The target is a YbjN domain-containing protein from Actinomycetes, and the sequence here may cover just one domain of it. The site spans a helix, a set of strands and the loop that links them.

Target sequence: MSVPFAVPNDECTPYPLTFERLLSHVHEMGYELDVIAEGRAAGAVFDSVPFLISIDQSGRFLSIRAMWETGLDVPRSTRPLFAAADSWNREKYFPTVYSMPSEQGTSIVFADFVLDTAAGVSKDQLTQNVSAGVSTGISAIEYMKQAAEQTLGWTDPRAK

The binder is an 87-residue minibinder that faces this site with its second and third helices.

Starting design: SKEVRRKVERAIKRLQEDFAGASERARKYAAVLVLNLYMFLRAWLGNPDGDETPEQFIQRIKKFIFLFLIAEGLGGYVNFEELFKLL

Co-folded model of the target and the binder:
């Protein structure tokens, strides 16, 4: 698909977001991304929290996902993790938090920040939204860890 | 309320139908989505004194369904306009 456009000379004018543009912009913000799927997805670690940053197949949605592999057994952890995620989701517009079962039978927590870029995104919008996705993702994961400490006896394997 | 339960259950049935012929991975994600929808419904019905109106709850359900499927690249299995009319 070919979409001809002029790149604006300012920070406030929206223009189409491509994966190449995303990588360039995040690099200019001072971050290093590891491309995981060419043209679609890259990984990073921010403040010890792993992230997946991707553009969906339609090219419309930017996703910034914080991830936490809890190590907690799915049957015991699903309802307490849901309760914590539900409390976050009722109070916060971003990110959306939920758990998924891993192949090992343990829970993984995702915190998803999704931006609709159908109308394009300016340089300033991209900076603001990437920053917000990262910072709120970290906050959401920390919230979930604290809830799991309180309700499930989870201990951070790196803490002593 | 009975009306909210019926709406959510209709949407669940439609999601299960939309994913019935999908890949094993897609069906696993749909099952997790369905489980979350039941948990949302149980939590909301179990808190009758809560401040969230039926309309606010339904909007939160729609948001969750949309974001969950989009983040996993599964939006192509679902006609969101038709699904959300059931809610």
């Amino acid at each position: 698909m070919s979409v001809p456009f002029a790149v604006p000379n300012d920070e406030c004018t929206p223009y189409p977001l491509t994966f190449e543009r995303l990588l360039s912009h995040v690099h200019e913000m001072g971050y290093e991304l590891d491309v995981i799927a060419e043209g679609r997805a890259a990984g990073a670690v921010f403040d010890s929290v792993p992230f997946l940053i991707s553009i969906d197949q339609s090219g419309r949605f930017l996703s910034i996902r914080a991830m936490w592999e809890t190590g907690l057994d799915v049957p015991r952890s699903t309802r307490p993790l849901f309760a914590a995620a539900d409390s976050w989701n009722r109070e916060k517009y971003f990110p959306t938090v939920y758990s998924m079962p891993s192949e090992q039978g343990t829970s993984i927590v995702f915190a998803d920040f999704v931006l609709d870029t159908a109308a394009g995104v300016s340089k300033d919008q991209l900076t603001q939204n990437v920053s917000a996705g990262v910072s709120t993702g970290i906050s959401a994961i920390e919230y979930m860890k604290q809830a799991a400490e309180q309700t499930l006896g989870w201990t951070d394997p790196r803490a002593k | 309320s009975k009306e909210v339960r019926r709406k959510v259950e209709r949407a669940i049935k439609r999601l299960q139908e939309d994913f019935a012929g999908a890949s094993e991975r897609a069906r696993k994600y749909a099952a997790v989505l369905v489980l979350n929808l039941y948990m949302f419904l149980r939590a909301w019905l179990g808190n009758p004194d809560g401040d969230e109106t039926p309309e606010q709850f339904i909007q939160r359900i729609k948001k969750f369904i949309f974001l969950f499927l989009i983040a996993e690249g599964l939006g192509g299995y679902v006609n969101f306009e038709e699904l959300f009319k059931l809610l």

Each round tries a swap or two on the working design, meaning the best one so far. The structures and outcomes are all computed rather than measured, so read every effect on binding as a prediction.

## Round 1: M39H

Met39, on the binder's second helix, rests against Thr78 and Phe82 of the target's helix. With histidine in its place, the design ranks far lower.

His39 still meets Phe82 but loses Thr78. A rigid, polar ring is probably a poor substitute for a flexible, greasy chain on this patch. Met39 stays.

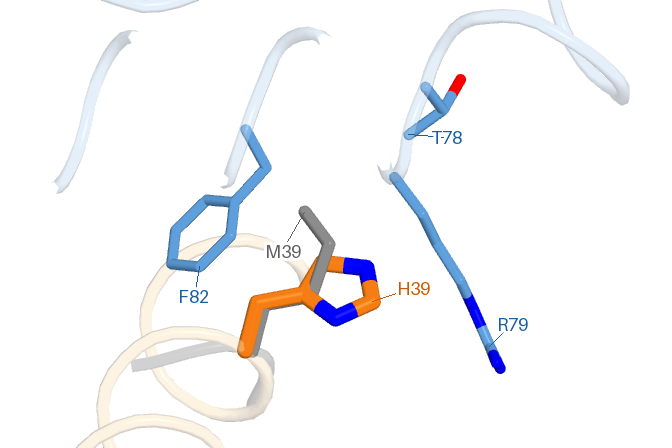
M39H beside target Thr78, Arg79 and Phe82, with the old side chain in gray, the new one in orange and target residues in blue. Here and below, any dashes link polar atoms that lie close in one sampled model; some don't hold up in repeat predictions, and the text doesn't count them.

## Round 2: I70Y

On the binder's third helix, Ile70 lies against target Phe61. Tyrosine here ranks far worse and is dropped.

The variant has no reliably modeled pose, so its contacts can't be read. One plausible explanation is that the long aromatic side chain doesn't fit where isoleucine does.

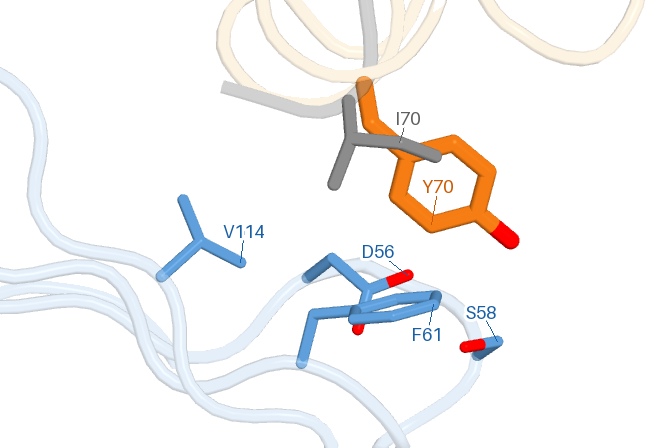
I70Y with target Asp56, Ser58, Phe61 and Val114.

## Round 3: R42E

Arg42, on the binder's second helix, sits close to another positive charge, target Arg79. Swapping it for glutamate makes the design rank higher.

Glu42 forms a salt bridge with Arg79. The gain likely comes from removing a repulsion, adding an attraction, or both. R42E joins the working design.

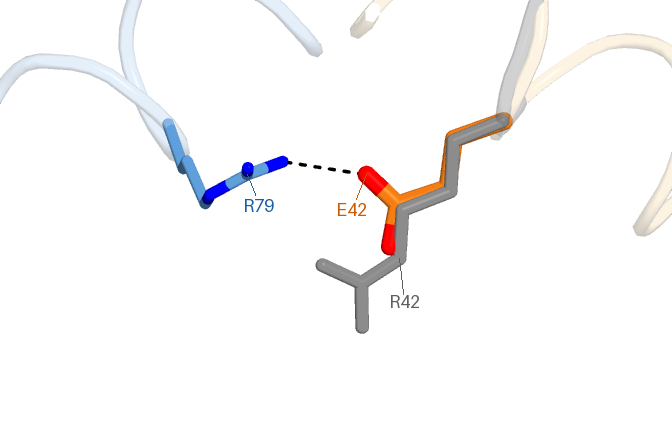
R42E next to target Arg79.

## Round 4: M39L

In the working design, Met39 now touches target Thr78, Arg79 and Phe82. A leucine version ranks about the same.

Leu39 keeps Arg79 and Phe82 and lets go of Thr78. Histidine loses Thr78 too, so its polarity or shape is a likelier cause of the fall in round 1 than that missing contact. Methionine remains.

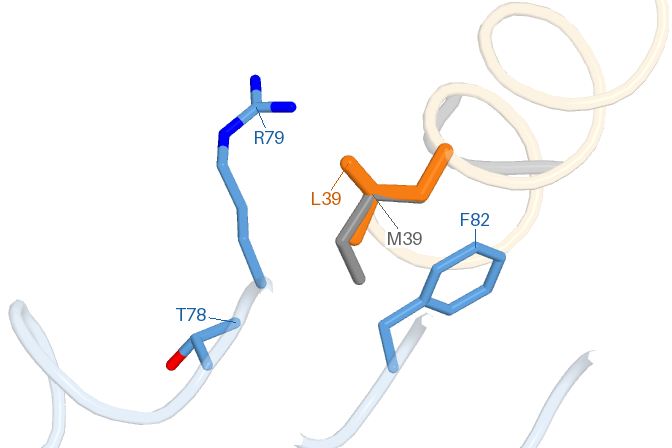
M39L with target Thr78, Arg79 and Phe82.

## Round 5: F64M

Phe64, on the binder's third helix, lies across Thr96 and Tyr98 of a target strand. Replace it with methionine and the design ranks far lower.

No dependable pose emerges. The flat ring probably covers this strand in a way that a thin, flexible chain cannot, even though both are hydrophobic. Phe64 is kept.

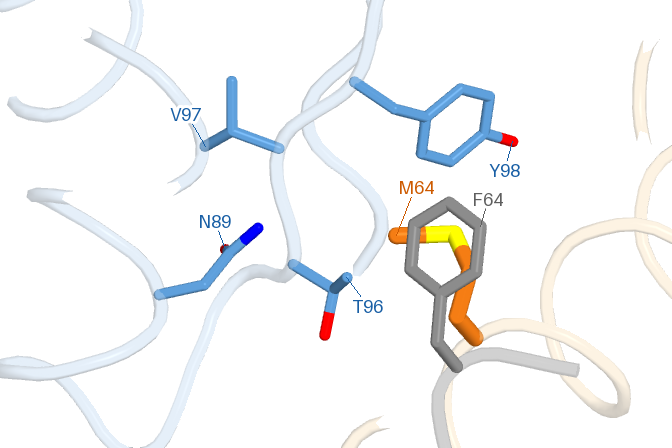
F64M with target Asn89, Thr96, Val97 and Tyr98.

## Round 6: E42Y and A71W

Two binder positions turn aromatic: Glu42, which pairs with target Arg79, and third-helix Ala71, which sits against target Asp112. The pair ranks far worse, and neither swap is carried forward.

The binder's placement is too uncertain to show new contacts. Tryptophan may be too bulky for alanine's spot, or the lost salt bridge may matter, and this round alone can't separate the two.

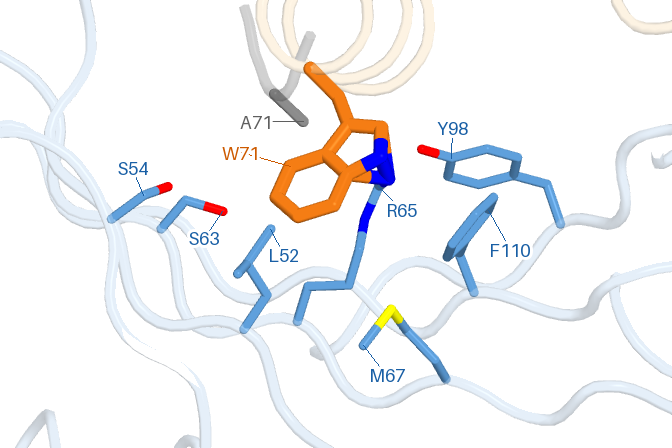
A71W among target residues including Ser63, Arg65, Tyr98 and Phe110.

## Round 7: L67V

Leu67 reaches from the binder's third helix to target Val114. Shortened to valine, it yields a design that ranks better.

Val67 contacts target Thr96 and Asp112 instead. Valine is usually less at home in a helix than leucine, so the benefit may come from a smaller side chain letting the helix settle against the strands. The working design takes L67V.

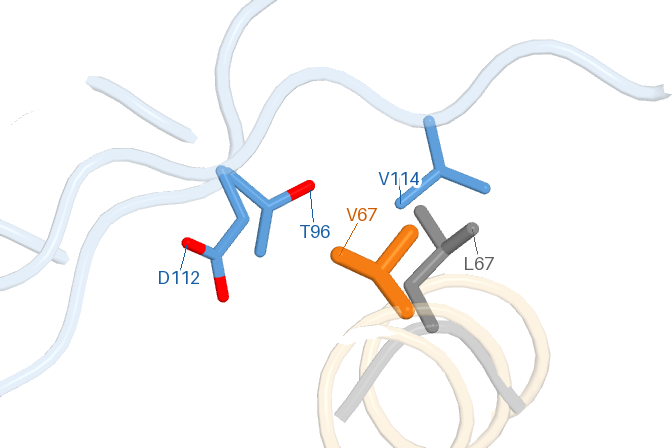
L67V with target Thr96, Asp112 and Val114.

## Round 8: L35V

Leu35, on the binder's second helix, only grazes target Thr78. The same trim to valine leaves the ranking essentially unchanged.

Val35 has no consistent contact with the target, suggesting there is little to lose at this edge of the interface. Leu35 stays.

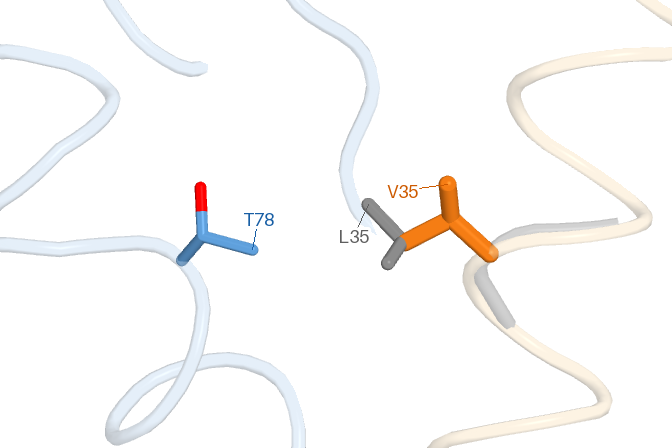
L35V near target Thr78.

## Round 9: F66L

The binder's Phe66, on the third helix, leans on target Phe61. With leucine there, the design ranks about level.

Leu66 makes no lasting contact with the target, so the meeting of the two rings appears dispensable, unlike the packing of binder Phe64. The swap is not adopted.

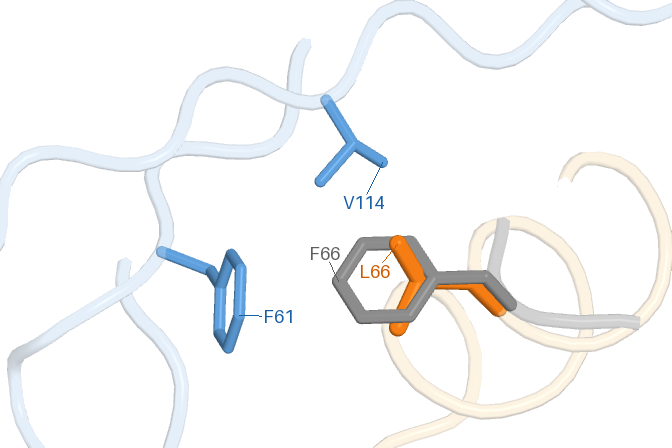
F66L with target Phe61 and Val114.

## Round 10: A71H

Histidine replaces the binder's Ala71, whose methyl group sits against target Asp112. This variant ranks lower.

His71 touches target Ser63, Arg65, Asp112 and Val114 and hydrogen-bonds to the backbone of Phe113. Binder Val67 also picks up target Val114. These added contacts don't explain the drop, but crowding or the cost of burying a polar ring might. Alanine stays.

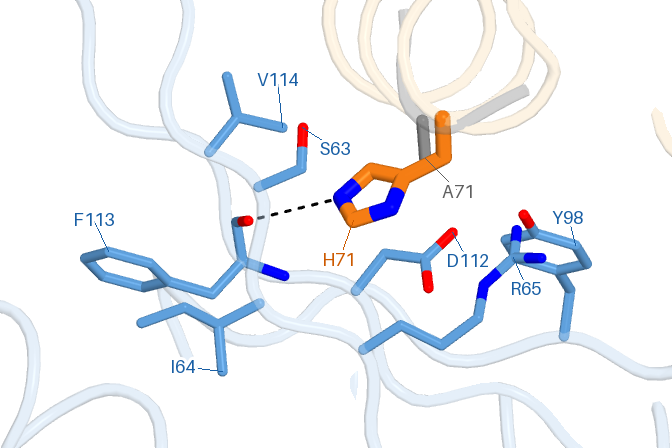
A71H among target residues including Ser63, Arg65, Asp112, Phe113 and Val114.

## Round 11: F40M and E72N

Phe40, on the binder's second helix, presses on target Phe82 and Asp86, while Glu72, on the third, forms a salt bridge with target Arg65. With methionine and asparagine in their respective places, the design ranks higher.

Met40 keeps Phe82 and no longer touches Asp86, which may spare that charged group a greasy neighbor. Asn72 hydrogen-bonds to target Arg65 and Tyr98, so a short, neutral amide may suit this polar spot. Either swap or both could be responsible, and both enter the working design.

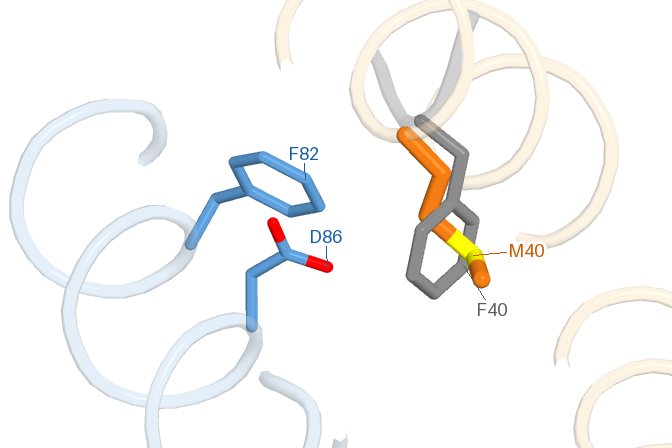
F40M with target Phe82 and Asp86.

## Round 12: E42Q

Binder Glu42, the salt-bridge partner of target Arg79, becomes glutamine, which is similar in shape but uncharged. The ranking holds steady.

Gln42 has no persistent target contact. That suggests the gain in round 3 owes more to removing arginine than to making the bridge. The working design keeps Glu42.

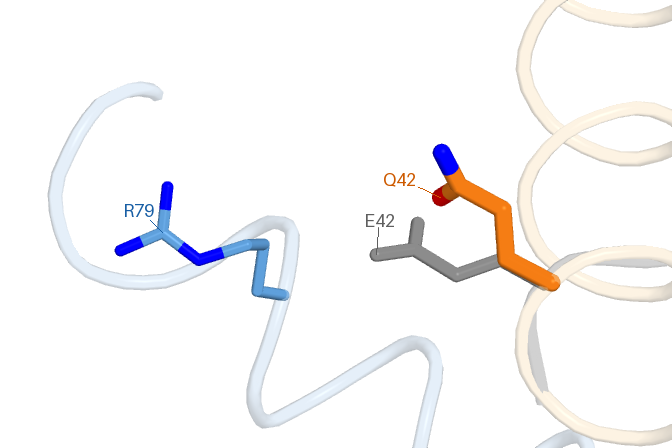
E42Q next to target Arg79.

## Round 13: R60D

Arg60, on the binder's third helix, forms a salt bridge with target Asp86 but also lies against the like-charged target Arg90. Reversing its charge with aspartate gives a design that ranks much the same.

Asp60 loses the bridge and only brushes Arg90, while binder Lys63 gains a hydrogen bond to the backbone of target Lys92. The lost attraction may be offset by the relieved repulsion and the new bond. Arg60 remains.

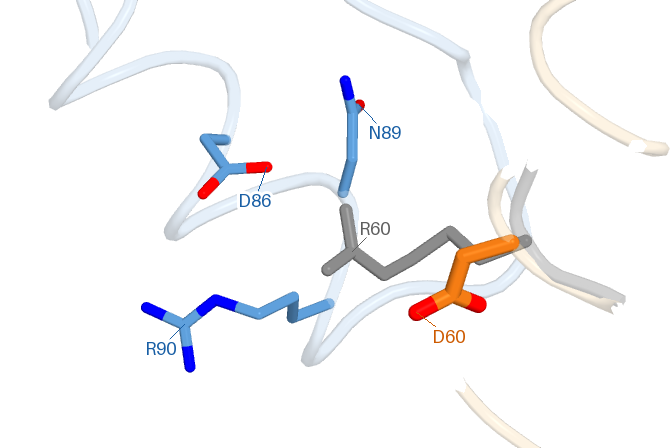
R60D with target Asp86, Asn89 and Arg90.

## Round 14: M39L

This swap now has Met40 beside it in the binder, and the Met39 it replaces touches target Arg79 and Phe82. Once again, leucine ranks about even.

Leu39 holds only Phe82, and binder Arg60 is no longer close in charge to target Arg90. A nonpolar side chain against Phe82 seems to be enough at position 39. Met39 stays.

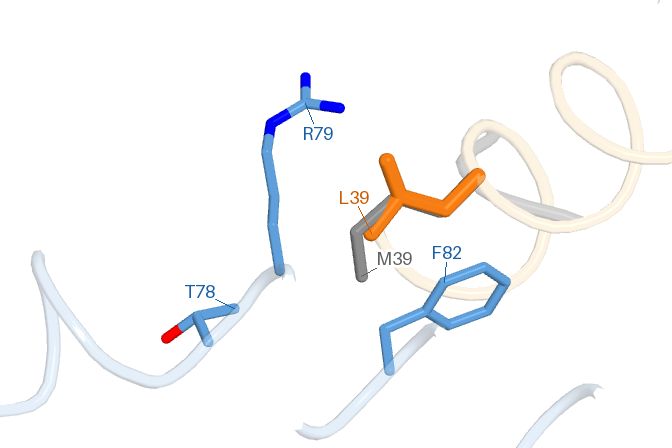
M39L shown against target Thr78, Arg79 and Phe82.

## Round 15: I70V

The binder's Ile70 now contacts both Phe61 and Val114 on the target. Valine, one carbon smaller, ranks neither clearly higher nor lower.

Val70 retains Phe61 and gives up Val114. Set beside the tyrosine result, this suggests the position accepts a compact, branched side chain more readily than a large ring. Isoleucine is kept.

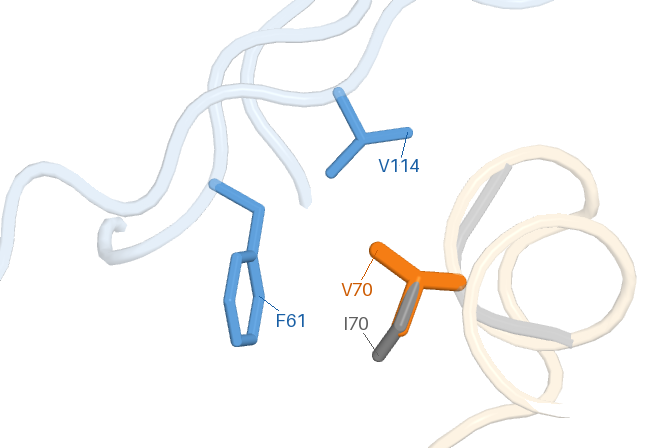
I70V with target Phe61 and Val114.

## Round 16: E52D

Glu52 sits in a binder loop, just within reach of target Arg90. Shortening it to aspartate makes no real difference to the ranking.

Asp52 has the same charge and the same glancing contact, which is probably why so little changes. The close approach of charges between binder Arg60 and target Arg90 also disappears, without evident benefit. Glu52 remains.

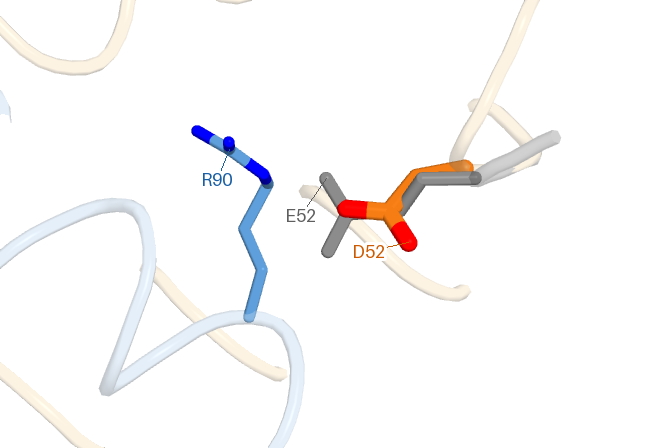
E52D near target Arg90.

## Round 17: E42Y

Tyrosine replaces binder Glu42, the partner of target Arg79, this time with Ala71 left alone. The variant ranks on a par with the working design, which keeps glutamate.

Tyr42 finds no stable target contact, so the salt bridge again looks optional. This points to A71W as the likely cause of the fall in round 6, although the binder has changed elsewhere since then.

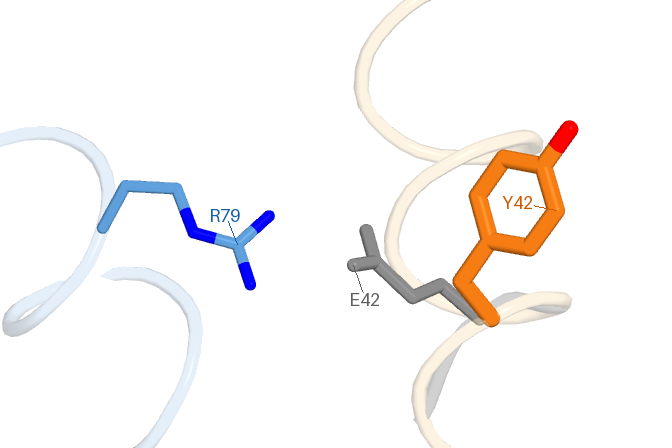
E42Y next to target Arg79.

## The final design

The best design overall is the one from round 11, carrying F40M, R42E, L67V and E72N. It ranks far higher than the start, and its interface is predicted with confidence.

Final sequence: SKEVRRKVERAIKRLQEDFAGASERARKYAAVLVLNLYMMLEAWLGNPDGDETPEQFIQRIKKFIFVFLIANGLGGYVNFEELFKLL

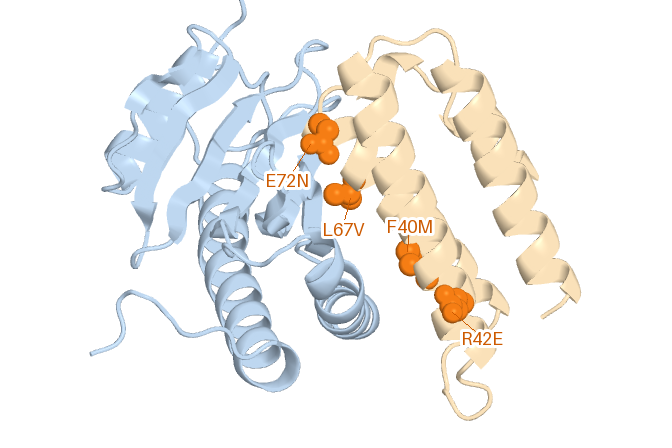
The whole final complex, with the target in pale blue, the binder in pale orange and the side chains that differ from the start as orange spheres.

## What this target wants

Along the target's strands, the predictions favor closely fitted nonpolar side chains on the binder's third helix. That means phenylalanine at 64 over target Thr96 and Tyr98, valine rather than leucine at 67, isoleucine or valine at 70 against target Phe61, and a small alanine at 71. Binder Tyr29, Val32 and Phe68 also gather around target Met100, and Lys63 hydrogen-bonds to the backbone of target Tyr93, but no swap tests them.

At the target's helix, the predictions favor methionine or leucine at binder position 39, against target Phe82. Position 42, facing target Arg79, does about equally well with glutamate, glutamine or tyrosine. Methionine at 40 and a hydrogen-bonding asparagine at 72 are favored as a pair, while positions 35, 52, 60 and 66 tolerate the swaps tried.

For predicted binding, the things to avoid in the binder are a positive charge at 42, histidine at 39, loss of the ring at 64, and bulky rings at 70 or 71, even when a larger side chain touches more of the target.